Biochemist: Which surface of the target does this nanobody cover? The target is the bacterial large ribosomal subunit protein uL18.

Target sequence: MKRLFNPTKNKLRQARHSRVRADVKGTAQTPRLSVFRSLKKISAQLIDDDKGQTLCAADGSQIKEKKAEGYGGKAAQSFLTGKLLAEKAQKKNIVKIVFDRGGYKYHGRVKALAEGARAGGLQF

Starting nanobody: EVQLLESGGGLVQPGGSLRLSCAASGFTISSHTMSWVRQAPGKGPEWVSAIGFFLGTTDYADSVKGRFTISRDNSKNTLYLQMNSLRAEDTAVYYCAKTDYEDGEAYAYRGQGTLVTVSS

A model of the two together, with the target as the first chain:
């Protein structure tokens, strides 16, 4: 590293909000990753449940790349969608999320999306 | 060792253009969220633009939208900021920044910066 200017570690402060319900709830600092899946589509969004607001979203149709290591077909699309969501989250300085599988079982395309989000640096 | 070397700054008249470069070493820029941040004399840092680590989606501060373009050349491991229609208020030291994440916290690393002066 070029050290003529000392690297500045700026911890991005995340204001903590108390959680008010026993199940999955997102805040601006730790939003809820909500998955939508249909026969041909997968998408996900990060939701601030306190404000009822989507902070960012990713749709599998936005992805031209069709391969992901260890994944084929729709699972590859799902993994890359999770990775794209992580990209958009990082630009908003969002790192920690709570995963909401949205009534789907945690396997297949839903699991692949979650693994893509983790590969992109989201933590849950 | 991570190194970020900004260049391309200089003196330019209002309405002019400059292209800033940031040569990176010690990491692959396409694997990280990269940003441009500027600091005008006597002011705090201001975020300018970012490009994502995966598909390279971009974001811009409202003050520069339509005038500035962030891009990268992965074969040269180099980040760029094309600045058009420059204004006096764009005068600042411009830094490129690498965002990294440890233990759920985000960290920004930046180089020495390059000075852009917009003056008649």
């Amino acid at each position: 590293m070029k050290r003529l200017f000392n690297p500045t570690k700026n911890k991005l402060r995340q204001a903590r909000h108390s959680r008010v319900r026993a199940d999955v709830k997102g805040t601006a600092q730790t939003p809820r990753l909500s998955v939508f899946r249909s026969l041909k589509k997968i998408s996900a969004q990060l939701i601030d449940d306190d404000k009822g607001q989507t902070l960012c979203a990713a749709d599998g149709s936005q992805i031209k790349e069709k391969k992901a290591e260890g994944y084929g077909g729709k699972a590859a699309q799902s993994f890359l969608t999770g990775k794209l969501l992580a990209e958009k989250a990082q630009k908003k300085n969002i790192v920690k999320i709570v995963f909401d599988r949205g009534g789907y079982k945690y396997h297949g395309r839903v699991k692949a999306l979650a693994e893509g989000a983790r590969a992109g640096g989201l933590q849950f | 060792e991570v190194q970020l070397l900004e260049s391309g700054g200089g003196l330019v008249q209002p309405g002019g253009s400059l292209r800033l470069s940031c040569a990176a070493s010690g990491f692959t820029i396409s694997s990280h969220t990269m940003s441009w941040v500027r600091q005008a004399p006597g002011k705090g840092p201001e975020w300018v633009s970012a490009i994502g680590f995966f598909l390279g989606t971009t974001d811009y501060a409202d003050s520069v939208k339509g005038r500035f373009t962030i891009s990268r050349d992965n074969s040269k491991n180099t980040l760029y900021l094309q600045m058009n229609s420059l204004r006096a208020e764009d005068t600042a030291v411009y830094y490129c920044a690498k965002t990294d994440y440890e233990d759920g916290e985000a960290y920004a690393y930046r180089g020495q910066g390059t000075l852009v002066t917009v003056s008649s």

Structural biologist: Mainly a helical face running from L80 to K91, plus nearby loop residues such as V95, G120 and Q123. The binder's CDR2 lies along the helix and hydrogen-bonds to the target's E87 and K91, CDR1 meets Q90, and CDR3 reaches the loops. Numbering is sequential along each chain and follows no antibody scheme. All structures and binding effects here are inferred by computation, not observed.

Biochemist: The first step is F53L. The binder's F53 rests against the target's K83, A86, E87, Q90 and G120, with a backbone hydrogen bond to E87. Should I prioritize this edit?

Structural biologist: No, predicted binding falls sharply. The variant cannot be placed reliably on the target. Leucine is still hydrophobic, but probably cannot cover the surface that the flat ring spans.

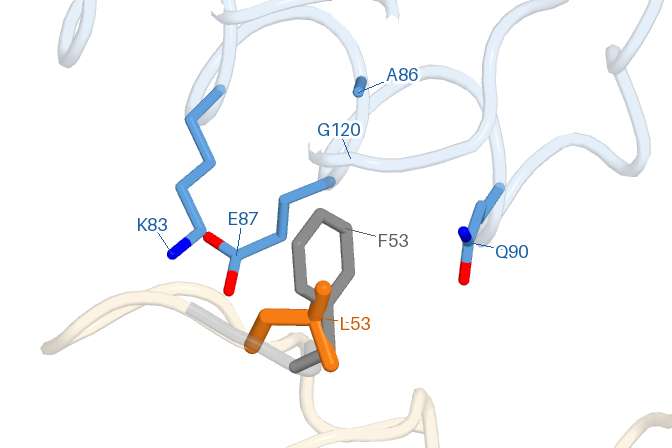
F53L laid onto the earlier pose, with the old side chain gray, the new one orange, and target residues K83, A86, E87, Q90 and G120 blue. Throughout, dashed lines are the polar contacts of just the one model drawn; the discussion ignores those that don't recur across predictions.

Biochemist: The binder's E105, in CDR3, has no stable contact with the target. Does E105R sacrifice binding strength?

Structural biologist: No, predicted strength improves, and this becomes the running best. Arginine finds no stable partner either, so contacts don't explain the gain.

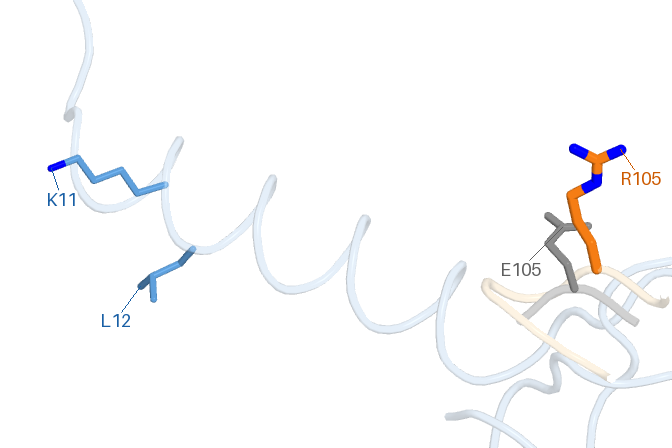
E105R, with target residues K11 and L12.

Biochemist: The binder's A50, in CDR2, sits against the target's K91. Would A50E help or hurt the interaction?

Structural biologist: It is predicted to hurt badly, and no convincing complex emerges. Glutamate near lysine sounds attractive, but there may be too little room for a longer, charged side chain.

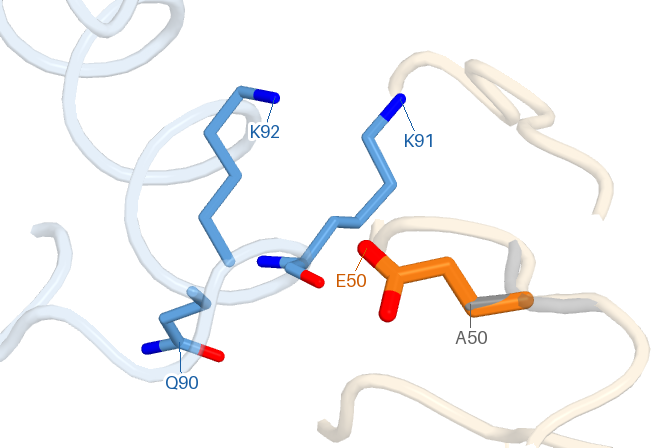
A50E laid onto the earlier pose, with target residues Q90, K91 and K92.

Biochemist: In CDR3, Y101 lies against the target's Q90 and V95, while D103 only grazes Q123. Does Y101F/D103Q deserve priority?

Structural biologist: Yes, computed binding rises, and both edits join E105R in the running best. The new residues touch the same partners as the old. Shedding a hydroxyl or a negative charge could make the loop easier to bury, but neither edit can be credited separately.

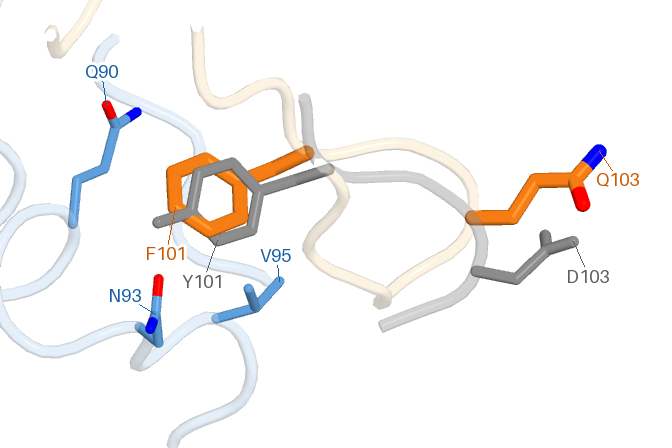
Y101F/D103Q, with target residues Q90, N93 and V95.

Biochemist: So the binder's F101 now meets the target's Q90 and V95. Does F101L give up any strength?

Structural biologist: No, modelled binding strengthens, and the edit is carried forward. L101 keeps Q90 and trades V95 for G121. A compact hydrophobic side chain seems to fit between helix and loop better than either ring.

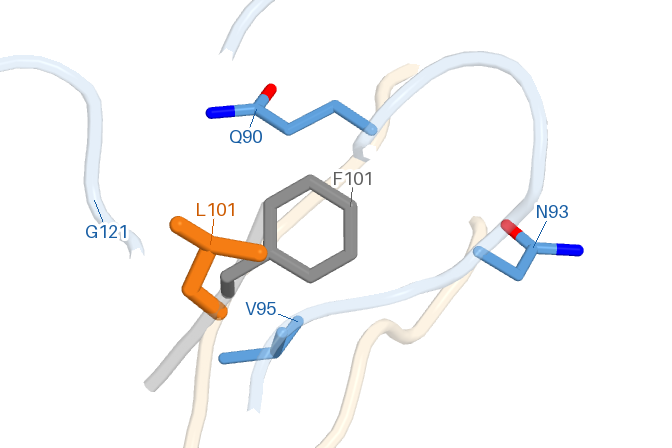
F101L, with target residues Q90, N93, V95 and G121.

Biochemist: T57 in CDR2 nestles against the target's E87 and hydrogen-bonds to E87 and K91 through both backbone and side chain. Would T57R help or hurt?

Structural biologist: Hurt, severely, according to the prediction, which settles on no dependable binding mode. Arginine removes the short-reach hydroxyl and probably puts bulk and positive charge beside the target's K91.

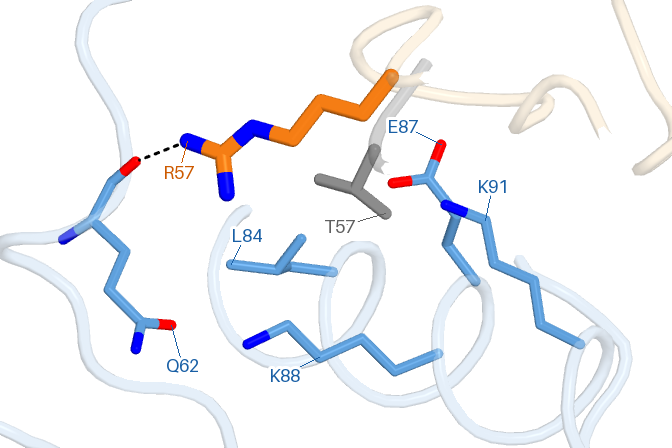
T57R, with target residues Q62, L84, E87, K88 and K91.

Biochemist: T33 in CDR1 hydrogen-bonds to the target's Q90 and touches Q90 and K91. D59 in CDR2 lies against K91 and forms a salt bridge with it. Should I prioritize T33Q/D59Q?

Structural biologist: No, expected binding drops steeply, leaving no well-defined complex. Glutamine cannot make the salt bridge at 59 and may be too long at 33. Either could be responsible.

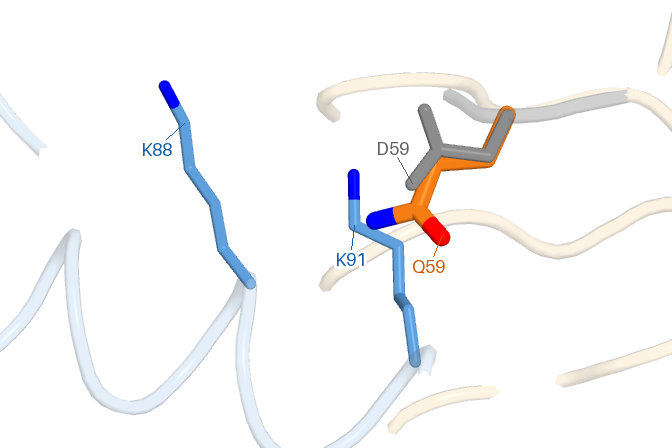
D59Q laid onto the earlier pose, with target residues K88 and K91.

Biochemist: L55 in CDR2 touches the target's L84, and its backbone bonds to E87. Does L55F/D59K, which also changes K91's salt-bridge partner, sacrifice strength?

Structural biologist: Yes, much of the predicted strength goes, and the binder's placement becomes uncertain. Lysine at 59 would plausibly repel the target's K91, though the larger ring at 55 may contribute too.

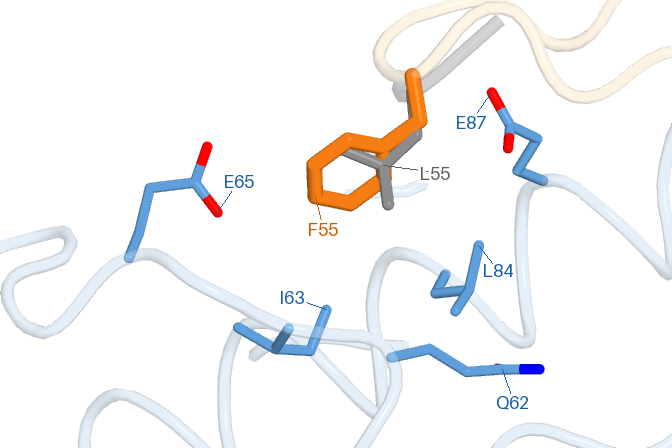
L55F laid onto the earlier pose, with target residues Q62, I63, E65, L84 and E87.

Biochemist: F53G/R105E changes the binder's ring lying across the helix and its arginine, which in the running best brushes the target's Q29 and V95. Help or hurt?

Structural biologist: It hurts computed binding greatly, with no credible bound arrangement. Glycine presumably leaves a gap and loosens CDR2, while R105E reverses an earlier gain. Their shares can't be separated.

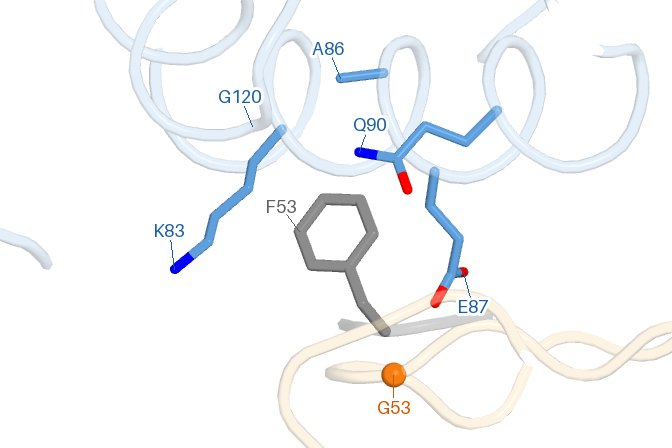
F53G laid onto the earlier pose, with target residues K83, A86, E87, Q90 and G120.

Biochemist: Back to the binder's A50, against the target's K91. Is A50W one to prioritize?

Structural biologist: No, predicted binding is far weaker, and the new contacts can't be assigned reliably. Since glutamate and tryptophan both fare poorly despite very different chemistry, size is the likely constraint.

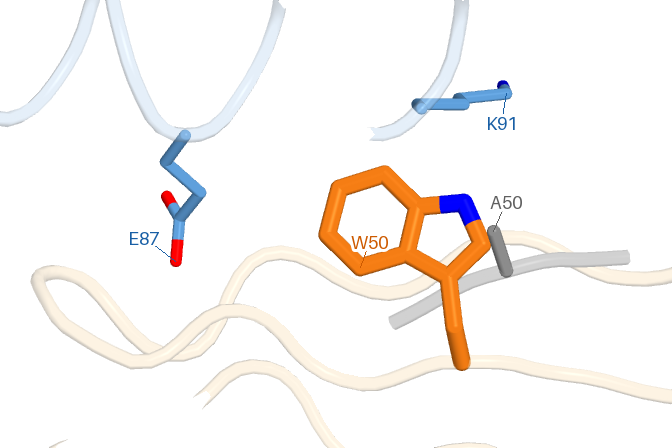
A50W, with target residues E87 and K91.

Biochemist: F53N puts a polar amide where the binder's ring spans the target's helix and G120. Does that cost strength?

Structural biologist: Yes, the predicted cost is large. N53 retains the backbone bond to E87 and adds a hydrogen bond to the backbone of G120, but the ring's packing disappears. The new bond apparently cannot replace that buried surface.

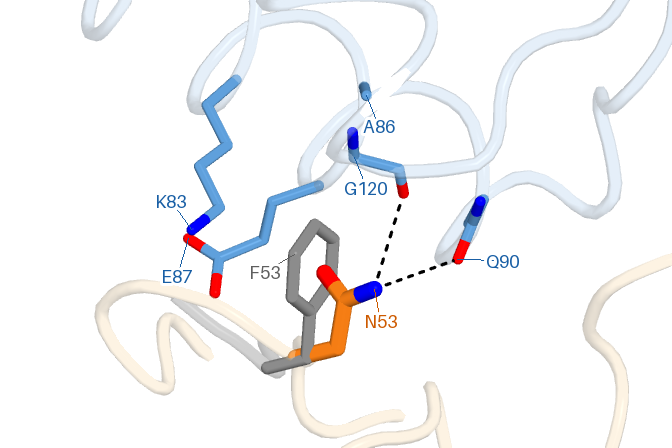
F53N, with target residues K83, A86, E87, Q90 and G120.

Biochemist: The binder's T33 bonds to the target's Q90 and touches K91, and A106 in CDR3 rests on N93. Would T33V/A106P help or hurt?

Structural biologist: It is expected to hurt a lot. V33 contacts E87, Q90 and K91 without the hydrogen bond, and P106 still meets N93. Elsewhere, the binder's F54 trades its packing against E87 for I63, F53 loses Q90, G56 loses its backbone bond to E87, and L101 gains one to Q123. The missing hydroxyl or the rigid proline may shift how CDR2 sits.

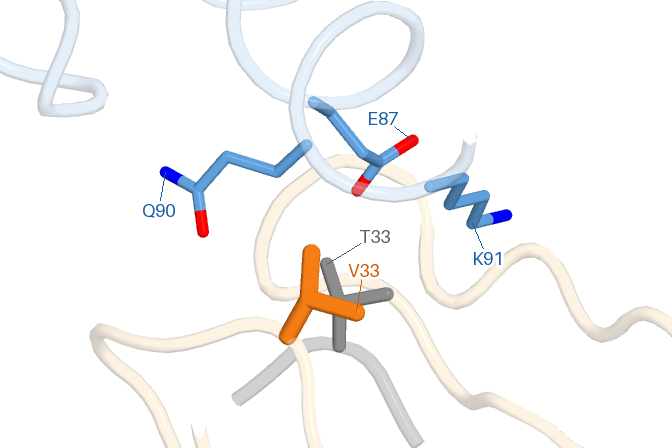
T33V, with target residues E87, Q90 and K91.

Biochemist: The binder's L55 covers the target's L84, while T99 in CDR3 hardly reaches Q90. Should L55A/T99N be a priority?

Structural biologist: No, modelled binding falls a long way. A55 keeps its backbone bond to E87 but loses L84, and N99 only skims Q90 and N93. The binder's L101 and E102 gain backbone bonds to Q123 and Y107 meets N93, while F53 loses its bond to E87 and L101 leaves G121. The extra CDR3 contacts seem not to offset a looser hold on the helix, though neither edit is isolated.

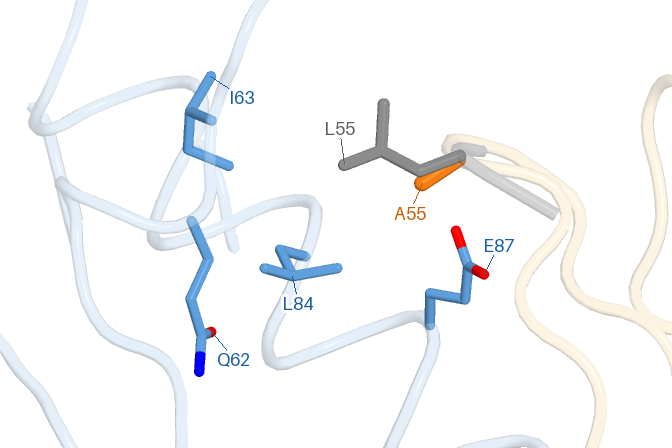
L55A, with target residues Q62, I63, L84 and E87.

Biochemist: Does T33D alone sacrifice strength? It replaces the binder's threonine beside the target's Q90 and K91.

Structural biologist: Yes, heavily, in the prediction, and no clear docking geometry remains. Aspartate may bury a charge near the target's E87. The poor results with glutamine and valine also fit a preference for a small, neutral hydroxyl, although those come paired with other edits.

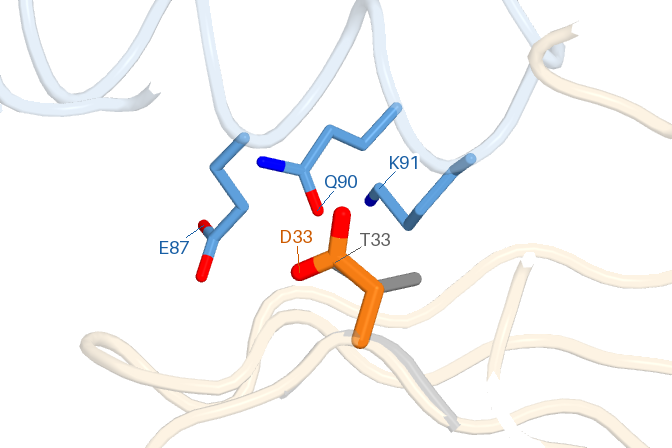
T33D laid onto the earlier pose, with target residues E87, Q90 and K91.

Biochemist: Would T57H help or hurt, where the binder's threonine bonds to the target's E87 and K91?

Structural biologist: It hurts predicted binding severely, and the complex is left undefined. Histidine can form hydrogen bonds, but like arginine it probably cannot reproduce threonine's close geometry.

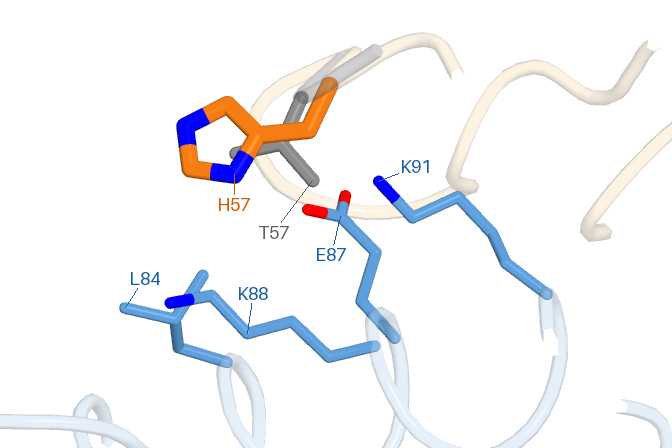
T57H, with target residues L84, E87, K88 and K91.

Biochemist: In the running best, G104 of CDR3 lightly brushes the target's V95, K96 and Q123. Should I prioritize G104P?

Structural biologist: No, computed binding falls, though less drastically than in the other losses. P104 settles against V95, and the binder's L101 gains a backbone bond to Q123 but loses G121. Proline may restrict a loop shape that glycine allows.

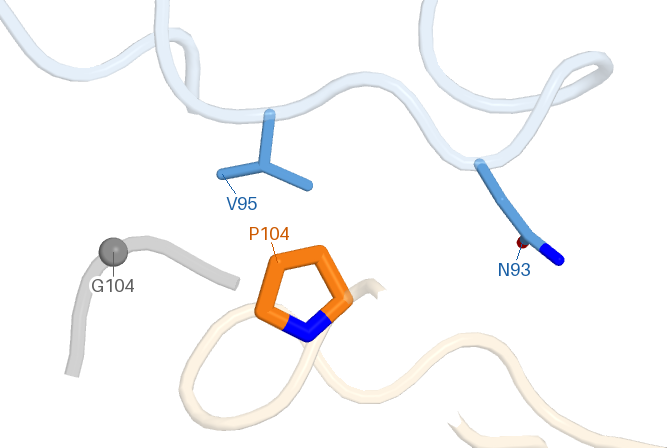
G104P, with the old binder laid onto the new pose beside target residues N93 and V95.

Biochemist: F53Y adds a hydroxyl to the binder's ring that contacts the target's K83, A86, E87, Q90 and G120. Does it sacrifice strength?

Structural biologist: Yes, predicted strength drops sharply, with no trustworthy placement on the target. The site probably lacks room or a partner for the hydroxyl. Together with leucine and asparagine, this suggests a close match to phenylalanine's size and nonpolar surface.

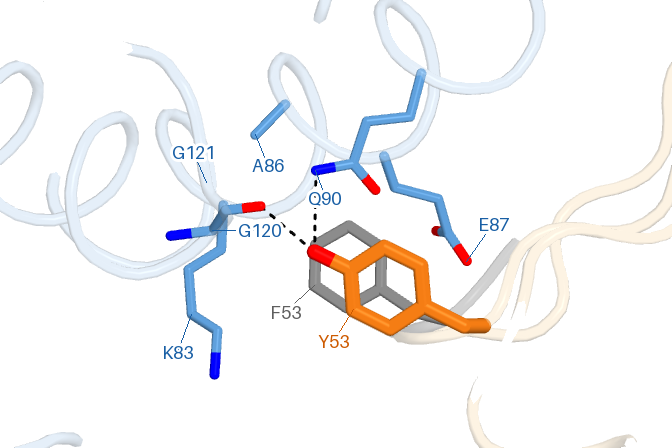
F53Y, with target residues K83, A86, E87, Q90, G120 and G121.

Biochemist: Which design ranks best overall?

Structural biologist: The one carrying Y101L/D103Q/E105R, all in CDR3. Its predicted binding is far better than the start's, with moderate confidence in the modelled interface.

Final nanobody: EVQLLESGGGLVQPGGSLRLSCAASGFTISSHTMSWVRQAPGKGPEWVSAIGFFLGTTDYADSVKGRFTISRDNSKNTLYLQMNSLRAEDTAVYYCAKTDLEQGRAYAYRGQGTLVTVSS

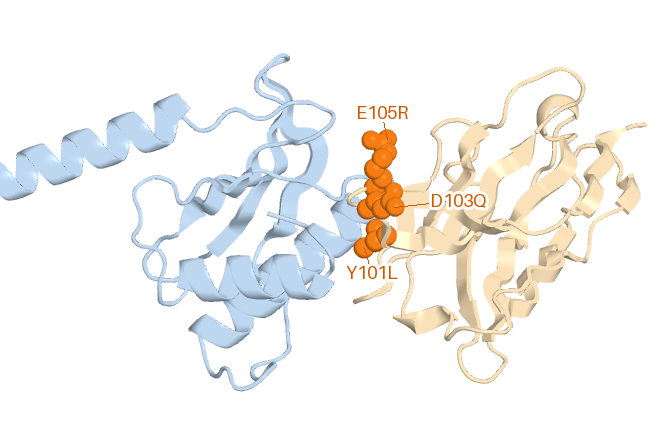
The whole final complex, with the target pale blue, the binder pale orange and the side chains that differ from the start as orange spheres.

Biochemist: What does this target want from a binder?

Structural biologist: The predictions favor a CDR2 fitted closely to the helix. That means phenylalanine at 53, hydrophobic F54 and L55 over the target's L80 and L84 patch, and a backbone from 53 to 57 that hydrogen-bonds to E87. Around the target's Q90 and K91, they favor threonines at binder positions 33 and 57 and a small alanine at 50. Keeping L55 and the D59 salt bridge also looks favorable, though that evidence comes from paired edits.

CDR3 offers more freedom. There the predictions prefer leucine to a ring at 101, glycine to proline at 104, and arginine to glutamate at 105, and they accommodate glutamine at 103. They argue against bulk or charge at 33, 50 and 57, and against even conservative replacements of F53.